Scientist: The target is acylphosphatase from Oscillospiraceae: MPAASFLKDVYKIMRYRVKVTGMVQGVGFRYYVSQSAANLGLTGWVKNQWDASVSLEVQGSACKLEQFLKEVQYGNAFAQVDALDCKKIAEQPGESRFEIIR

The starting nanobody, numbered sequentially along its chain, is: EVQLVESGGGTVQPGGSLRLSCEVSGTDISDYNLGWDRQAPGKQRELVATITNRGNPGYADSVKGRFAISRDKDKNTVYLEMNNLKPEDTAVYYCDVWRRGKITIGGEDSWGQGTQVTVSS

Here is the predicted structure of the unmutated complex.
Amino acid sequence: MPAASFLKDVYKIMRYRVKVTGMVQGVGFRYYVSQSAANLGLTGWVKNQWDASVSLEVQGSACKLEQFLKEVQYGNAFAQVDALDCKKIAEQPGESRFEIIR
Amino acid sequence: EVQLVESGGGTVQPGGSLRLSCEVSGTDISDYNLGWDRQAPGKQRELVATITNRGNPGYADSVKGRFAISRDKDKNTVYLEMNNLKPEDTAVYYCDVWRRGKITIGGEDSWGQGTQVTVSS
């Protein structure tokens, strides 16, 4: 069933852990990220870290994740993203929303 | 290509100590910020300790005074000394490397398998 293999690639679910560094706290960045994820149908979470970075995990289809990561790199009007480190991790079953975590 | 291998985990009783190691290959850690994350079952991965490329350490409040991060540039290795361990420290521990100005999207597996730390009596 060659079509089944092709369809599996289109619907492949992946999860990334992303570390974002730069001027990314106190500038509405977590809300920007959460809105971008929700608009793309992605699930996961985003959190400010004590080292001034923003950490997130994001899960969904590969093509939506690619678009999401470009939007994160671009940032909002007030954020300046200096680095974005994205590492593949195991998916989390049963996740249905994208949340801001404190 | 950068590769990370964590080791040194194990099972200890509360109050015990462990020293984690992360051997880094494929790059010189002198130019990188380094850190340790951990993830317990059912919880989000959390940042535990960092050491900047200039050698300045930082810690999550939950581990200050008990954990010490260090590096050995000659062995290209980062360490986490963990003292006075508590059951809430039970997790898989992962090391991490990053530097300013680096953007990696969809990168290859640069994650190690992590090393399990279990604190139980």
């Amino acid at each position: 069933m060659p079509a089944a293999s092709f369809l599996k690639d289109v619907y492949k679910i992946m999860r990334y852990r992303v570390k974002v560094t730069g001027m990314v706290q106190g500038v509405g960045f977590r809300y920007y990220v959460s809105q971008s994820a929700a608009n793309l149908g992605l699930t996961g979470w985003v959190k400010n870290q004590w080292d001034a970075s923003v950490s997130l995990e994001v899960q969904g289809s590969a093509c939506k994740l690619e678009q999401f990561l470009k939007e994160v790199q671009y940032g909002n009007a007030f954020a300046q993203v200096d680095a974005l480190d994205c590492k593949k991790i195991a998916e989390q079953p049963g996740e249905s929303r994208f949340e801001i975590i404190r | 290509e950068v590769q990370l291998v964590e080791s040194g985990g194990g099972t200890v009783q509360p109050g015990g100590s462990l020293r984690l190691s992360c051997e880094v290959s494929g790059t010189d850690i002198s130019d990188y910020n380094l850190g340790w994350d951990r993830q317990a079952p059912g919880k989000q991965r959390e940042l535990v300790a960092t050491i900047t490329n200039r050698g300045n350490p930082g810690y999550a409040d939950s581990v200050k005074g008990r954990f010490a991060i260090s590096r050995d540039k000659d062995k290209n290795t980062v360490y986490l000394e963990m003292n006075n361990l508590k059951p809430e420290d039970t997790a898989v521990y992962y090391c991490d490397v990053w530097r300013r100005g680096k953007i990696t999207i969809g990168g290859e597996d640069s994650w190690g398998q992590g090393t399990q730390v279990t604190v139980s009596s």

Colleague: Structures and binding effects alike are predicted, not measured, and may be mistaken.

Scientist: What happens on changing the binder's tyrosine 59 to asparagine?

Colleague: Predicted binding is essentially unchanged. Either side chain at this CDR2 position only grazes target Trp50, so there seems little to lose. Binder Glu108 gains a contact with target Lys88, but the starting design remains our reference, the best so far.

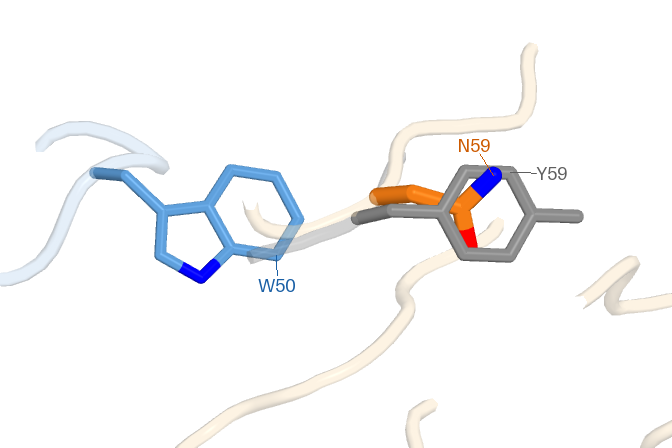
Tyrosine 59 to asparagine beside target Trp50, with the old side chain gray, the new one orange and the target's residues blue. These views use one predicted model apiece and draw its polar contacts as dashes; the description keeps to bonds found in a majority of the models.

Scientist: What about glycine 58 to glutamate with aspartate 96 to isoleucine?

Colleague: Predicted affinity falls sharply. In the reference, Gly58 in CDR2 brushes target Trp50, while Asp96 in CDR3 lies near the target's like-charged Asp85 and forms a salt bridge with its Lys87. Isoleucine cannot make that bridge, which may matter, but this design has no reliable pose and either replacement could be responsible.

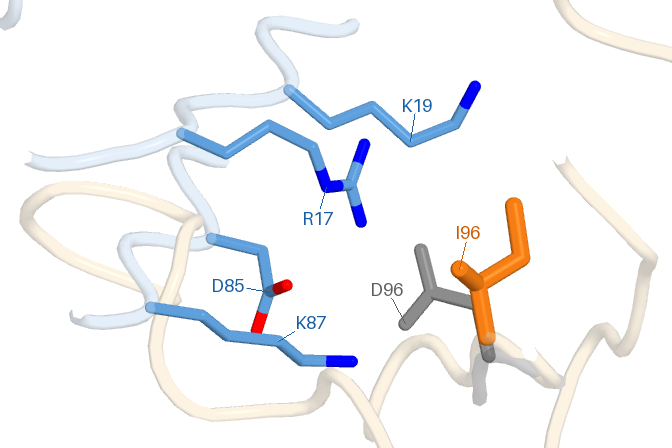
Aspartate 96 to isoleucine, overlaid on the reference pose, with target Arg17, Lys19, Asp85 and Lys87.

Scientist: And arginine 100 to proline with isoleucine 103 to phenylalanine, both in CDR3?

Colleague: This design outperforms the reference in silico and takes its place. Proline gives up arginine's salt bridge to target Asp82. Phenylalanine keeps isoleucine's contacts with target Gln73, Ala83 and Leu84 and also reaches Val81 and Asp82. Elsewhere, binder Val97 gains a backbone hydrogen bond to target Lys87, and binder Trp98 settles against target Asp85. The broad ring plausibly covers its patch better, though the two replacements cannot be judged separately.

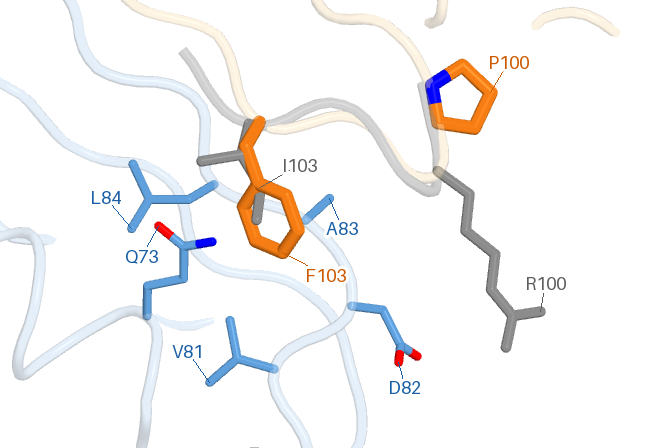
Isoleucine 103 to phenylalanine and arginine 100 to proline, with target Gln73 and Val81 through Leu84.

Scientist: Keeping those, what does glycine 101 to aspartate do?

Colleague: Predicted affinity rises, and Asp101 joins the reference. This CDR3 residue only skims target Asp82 and Ala83 before and after, so its own contacts do not explain the gain. Binder Ile105 now rests against target Leu69, perhaps because replacing a flexible glycine adjusts the loop.

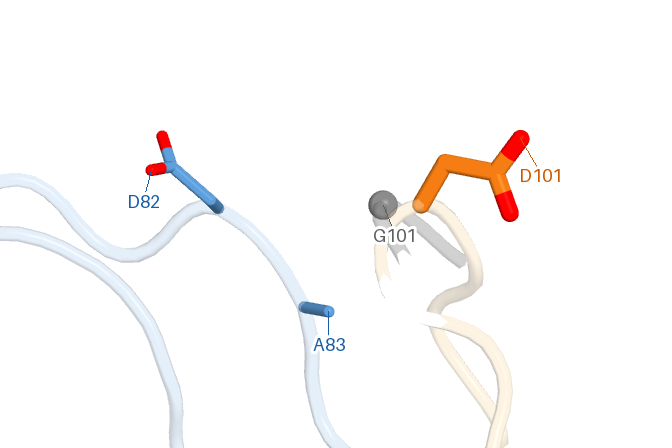
Glycine 101 to aspartate near target Asp82 and Ala83.

Scientist: Suppose we change proline 100 to leucine and phenylalanine 103 to isoleucine.

Colleague: Predicted binding is reduced. Leucine makes fuller contact with target Thr21 than proline does, but isoleucine loses the ring's reach to target Val81 and Asp82. That fits a preference for phenylalanine, although losing proline could also contribute.

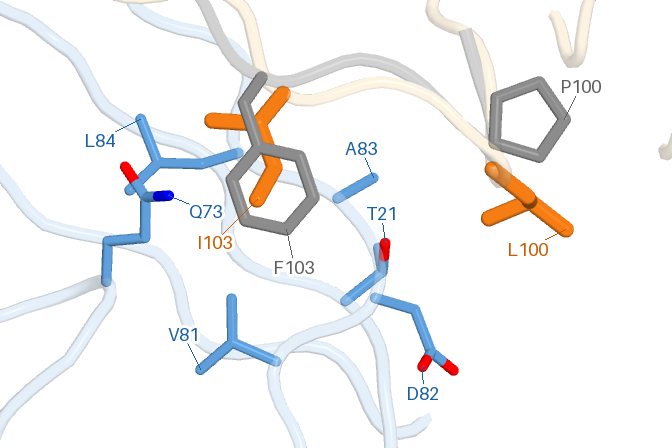
Phenylalanine 103 to isoleucine and proline 100 to leucine, with target Thr21, Gln73 and Val81 through Leu84.

Scientist: How about arginine 99 to isoleucine with glutamate 108 to asparagine?

Colleague: The pair underperforms in silico. Both CDR3 positions have only marginal contacts: residue 99 moves from target Ala83 toward Leu84 and Asp85, and residue 108 leaves target Cys86. The pose also shifts, with binder Asp101 replacing Lys102 as a backbone partner of target Leu84. Binder Phe103 trades target Val81 and Asp82 for Cys86, and binder Ile105 meets target Tyr16. The loop seems to slip along the target's strand into a less favorable alignment.

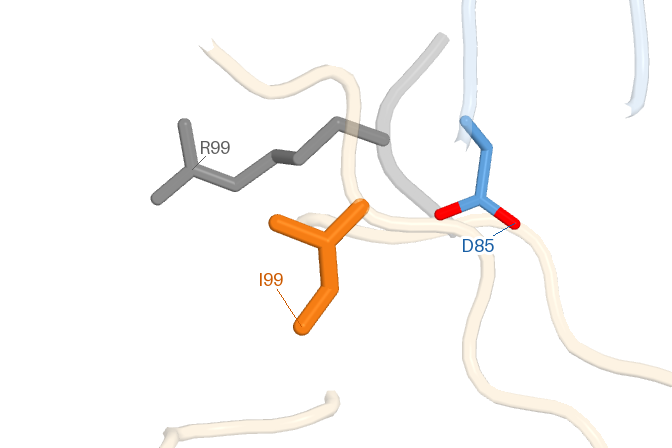
Arginine 99 to isoleucine near target Asp85, with the reference binder overlaid on the new pose.

Scientist: What of aspartate 96 to tryptophan plus serine 110 to proline?

Colleague: Predicted binding is greatly reduced, and no dependable pose emerges. Both original CDR3 residues lie by target Lys87, Asp96 forming the salt bridge and Ser110 hardly touching it. Tryptophan swaps charge for bulk and proline constrains the backbone; either could be disruptive.

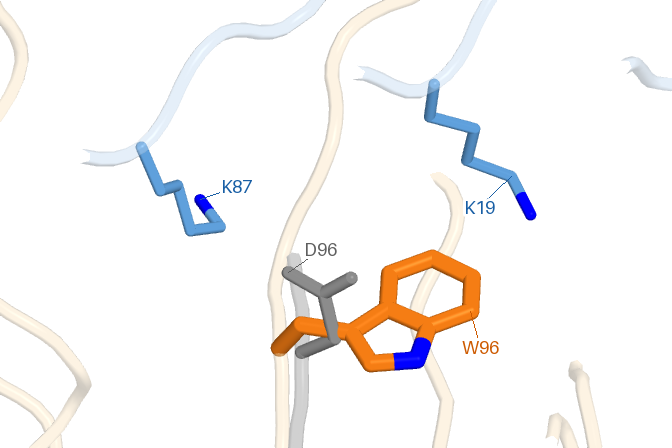
Aspartate 96 to tryptophan with target Lys19 and Lys87.

Scientist: And threonine 104 to tryptophan?

Colleague: It ties in silico, so the reference keeps threonine. Both residues hydrogen-bond from the CDR3 backbone to the backbone of target Leu84. That bond uses no side-chain atoms, which probably explains why so large a replacement is tolerated.

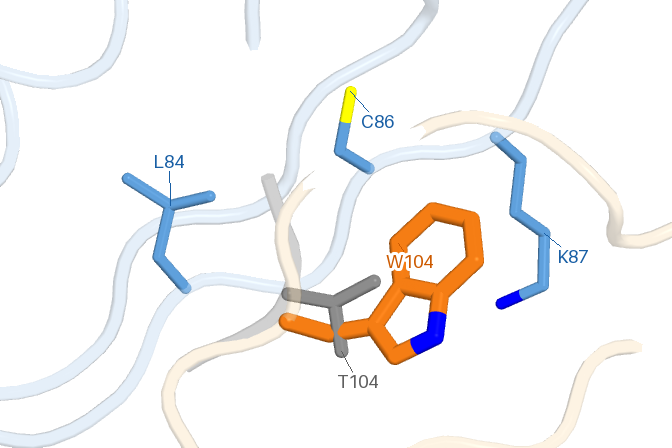
Threonine 104 to tryptophan with target Leu84, Cys86 and Lys87.

Scientist: What does glycine 106 to tyrosine do?

Colleague: Predicted binding is improved, making this the reference. Glycine at this CDR3 position only brushes target Tyr16, Leu69 and Cys86. Tyrosine lies against target Asp85 and Lys87, hydrogen-bonds to Asp85 and pairs its backbone with that of Cys86. Binder Ile105 moves from target Leu69 to Cys86, binder Glu108 gains a salt bridge to target Lys88, and binder Trp111 loses contact with target Arg17. A ring with a polar group seems well suited to lying across these charged residues.

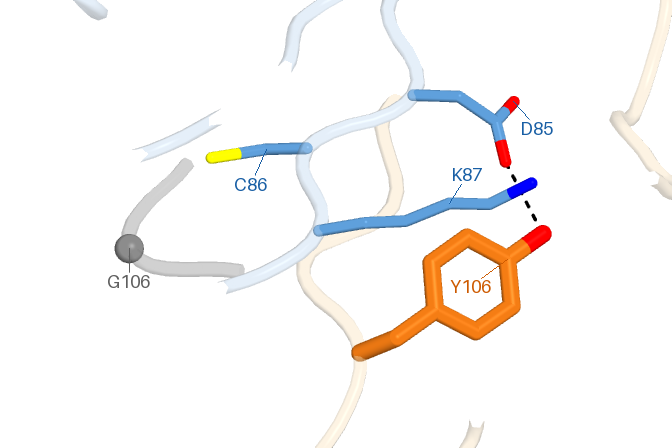
Glycine 106 to tyrosine with target Asp85, Cys86 and Lys87, the earlier binder overlaid on the new pose.

Scientist: Then what about tyrosine 106 to histidine?

Colleague: Predicted affinity holds about level, and tyrosine stays. Histidine, another polar ring, preserves the hydrogen bonds to target Asp85 and Cys86 and the contact with Lys87, suggesting these are what count. Binder Trp111 loses a hydrogen bond to the backbone of target Lys88 at no evident cost.

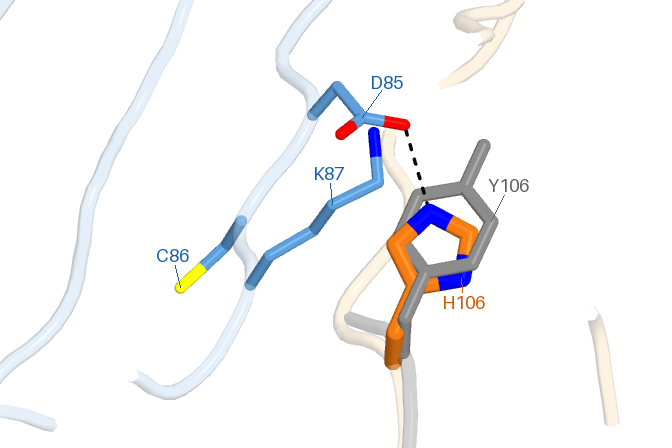
Tyrosine 106 to histidine with target Asp85, Cys86 and Lys87.

Scientist: How do tyrosine 59 to serine and phenylalanine 103 to glutamate fare together?

Colleague: They underperform badly in silico, and the binder cannot be placed with confidence. Tyr59 scarcely meets target Trp50, whereas Phe103 covers target Gln73 and Val81 through Leu84. I suspect the glutamate, which removes the ring and would bring negative charge near target Asp82, but its effect is not isolated.

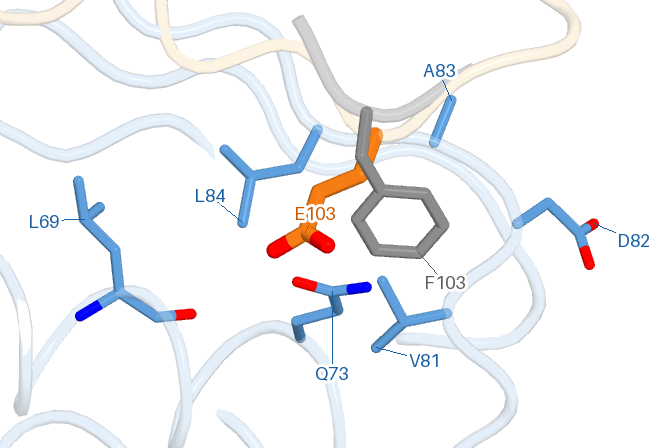
Phenylalanine 103 to glutamate, overlaid on the reference pose, with target Leu69, Gln73 and Val81 through Leu84.

Scientist: Take aspartate 101 to glutamate with lysine 102 to phenylalanine.

Colleague: Predicted affinity falls. In CDR3, residue 101 still grazes target Asp82 and Ala83, and residue 102 keeps its backbone bond with target Leu84. Binder Trp111 loses its bond to target Lys88, but so it does in the His106 design without penalty. The contacts leave this result unexplained.

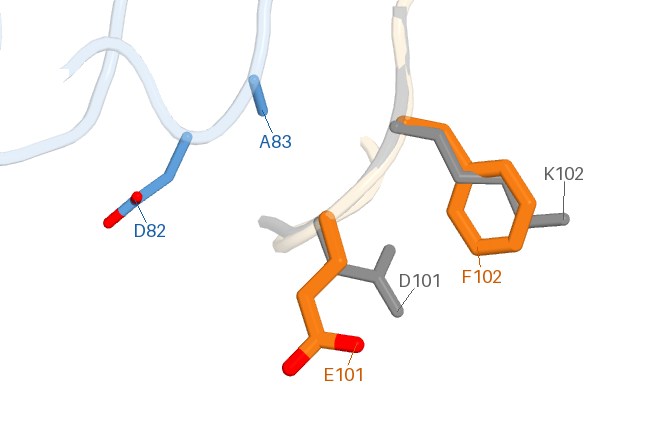
Lysine 102 to phenylalanine and aspartate 101 to glutamate, with target Asp82 and Ala83.

Scientist: What happens with threonine 104 to leucine?

Colleague: Predicted binding is about the same, and the reference stands. The backbone bonds to target Leu84 and Cys86 persist, though the one between binder Trp111 and target Lys88 again disappears. As with tryptophan, position 104 appears to work through its main chain.

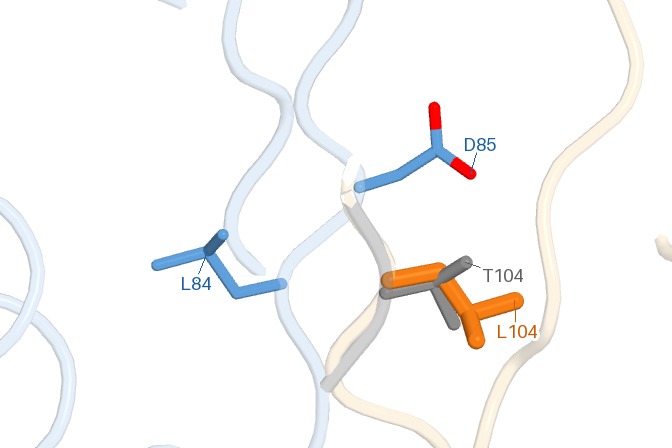
Threonine 104 to leucine with target Leu84 and Asp85.

Scientist: And tryptophan 98 to arginine with arginine 99 to asparagine, in CDR3?

Colleague: Predicted affinity falls steeply. Arg98 still lies against target Lys19 and Asp85, but puts a positive charge beside that lysine, where tryptophan is neutral. Residue 99 loses its backbone hydrogen bond to target Asp85, binder Tyr106 loses its own bond to that aspartate, and binder Phe103 leaves target Val81. Charge repulsion and a thinner hydrogen-bond network may both contribute.

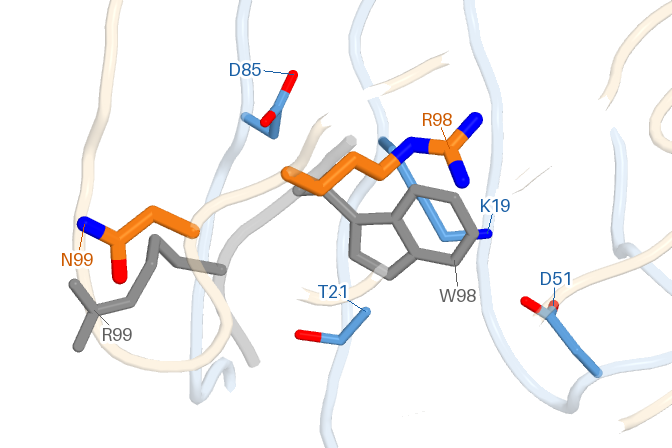
Tryptophan 98 to arginine and arginine 99 to asparagine, with target Lys19, Thr21, Asp51 and Asp85.

Scientist: What about tyrosine 59 to lysine?

Colleague: The design roughly matches the reference in silico and is not carried forward. Lysine, like tyrosine and asparagine, makes only glancing contact with target Trp50, so this position looks peripheral.

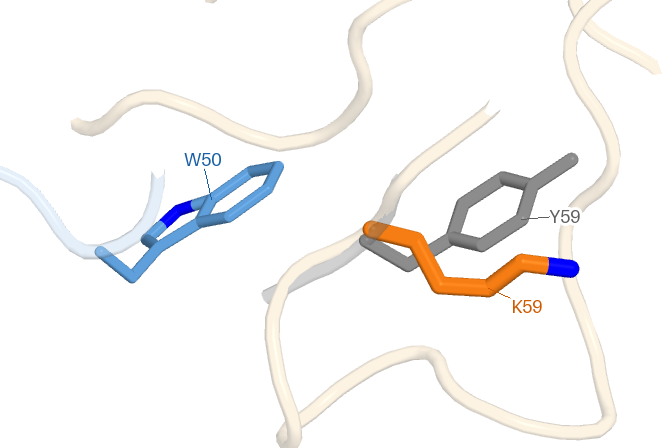
Tyrosine 59 to lysine beside target Trp50.

Scientist: Suppose we combine aspartate 96 to leucine with isoleucine 105 to threonine.

Colleague: Predicted binding is reduced by a wide margin. Leucine loses the salt bridge to target Lys87 and finds no stable contact instead. Threonine keeps isoleucine's contact from CDR3 to target Cys86, and binder Trp111 gains one with target Lys88. The missing bridge is the more visible explanation, although a smaller, more polar residue 105 may add to the loss.

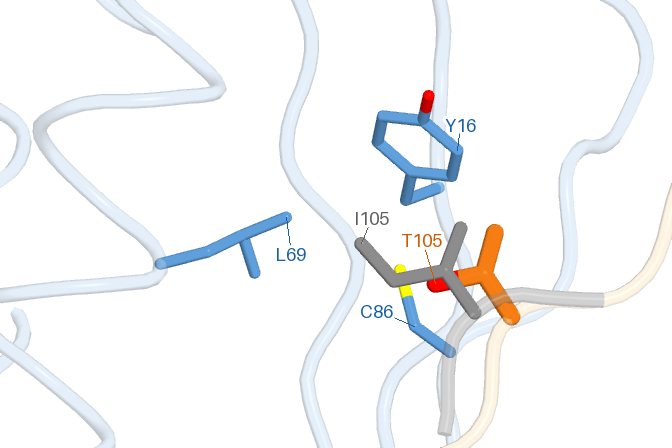
Isoleucine 105 to threonine with target Tyr16, Leu69 and Cys86.

Scientist: What does aspartate 96 to asparagine do alone?

Colleague: It underperforms in silico. Asparagine has nearly the same shape but no charge, and the salt bridge to target Lys87 dwindles to a faint contact. A bridge gained between binder framework Asp37 and target Arg17 does not make up for it. This single replacement is the clearest sign that the charge at 96 matters.

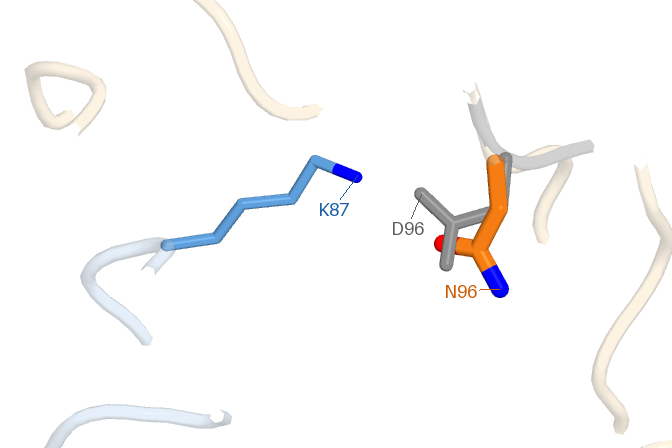
Aspartate 96 to asparagine beside target Lys87.

Scientist: How about glycine 58 to tyrosine with phenylalanine 103 to tyrosine?

Colleague: Predicted affinity falls a long way, with no trustworthy pose to inspect. A ring replacing Gly58 might crowd nearby target Trp50, or the added hydroxyl at 103 might not suit phenylalanine's patch around target Val81 and Leu84. The pair cannot distinguish these possibilities.

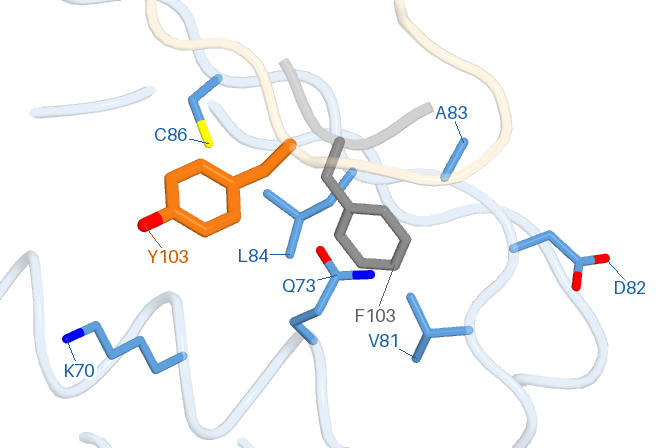
Phenylalanine 103 to tyrosine with target Lys70, Gln73, Val81 through Leu84 and Cys86.

Scientist: And proline 100 to alanine?

Colleague: Predicted binding is effectively unchanged, so proline stays. Both residues only skim target Thr21, Asp82 and Ala83, and proline's rigid ring appears dispensable.

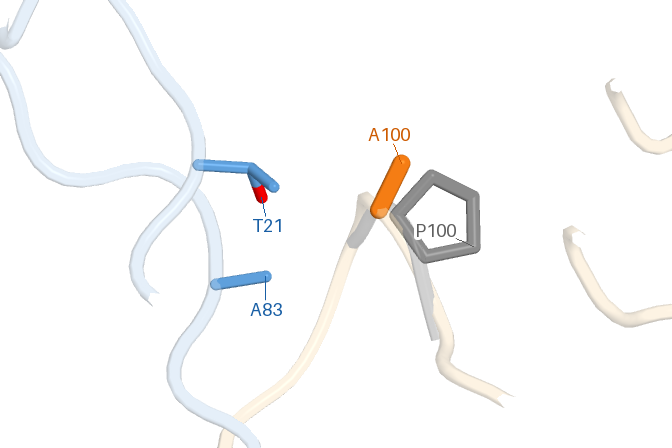
Proline 100 to alanine with target Thr21 and Ala83.

Scientist: Which design is best overall?

Colleague: The one combining arginine 100 to proline, glycine 101 to aspartate, isoleucine 103 to phenylalanine and glycine 106 to tyrosine. It far outperforms the start in silico, with moderate confidence in its modelled interface. Its sequence is: EVQLVESGGGTVQPGGSLRLSCEVSGTDISDYNLGWDRQAPGKQRELVATITNRGNPGYADSVKGRFAISRDKDKNTVYLEMNNLKPEDTAVYYCDVWRPDKFTIYGEDSWGQGTQVTVSS

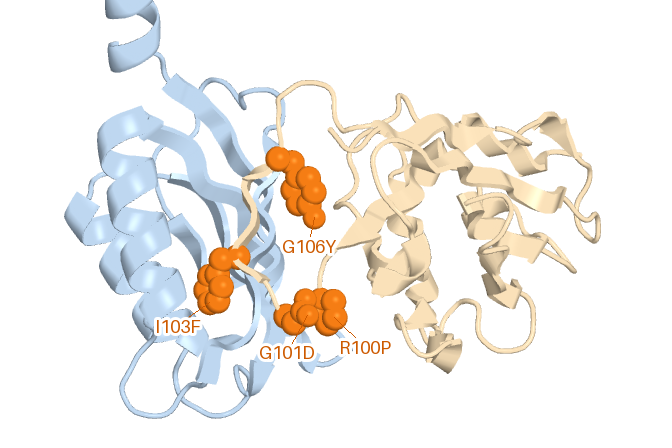
The whole final complex, with the target pale blue, the binder pale orange and side chains that differ from the start as orange spheres.

Scientist: So what does this target want from a binder?

Colleague: The predictions favor a CDR3 whose backbone, at 102, 104 and 106, pairs with the target strand bearing Leu84 and Cys86. Along it, they favor phenylalanine at 103 over target Gln73 and Val81 through Leu84, a polar ring such as tyrosine or histidine at 106 by target Asp85 and Lys87, and aspartate at 96 to bridge to that lysine. Aspartate also beats glycine at 101, for unclear reasons.

The best model also sets binder Trp98 against target Lys19, binder Glu108 against target Lys88, and binder Leu47, Thr50 and Ala60 around target Trp50, though no single replacement tests these. Binder positions 59 and 104 tolerate varied side chains, and 100 accepts proline or alanine.

The predictions argue against removing the charge at 96. Less certainly, since the evidence comes from paired replacements, they also disfavor replacing Phe103, enlarging Gly58 or placing positive charge beside target Lys19.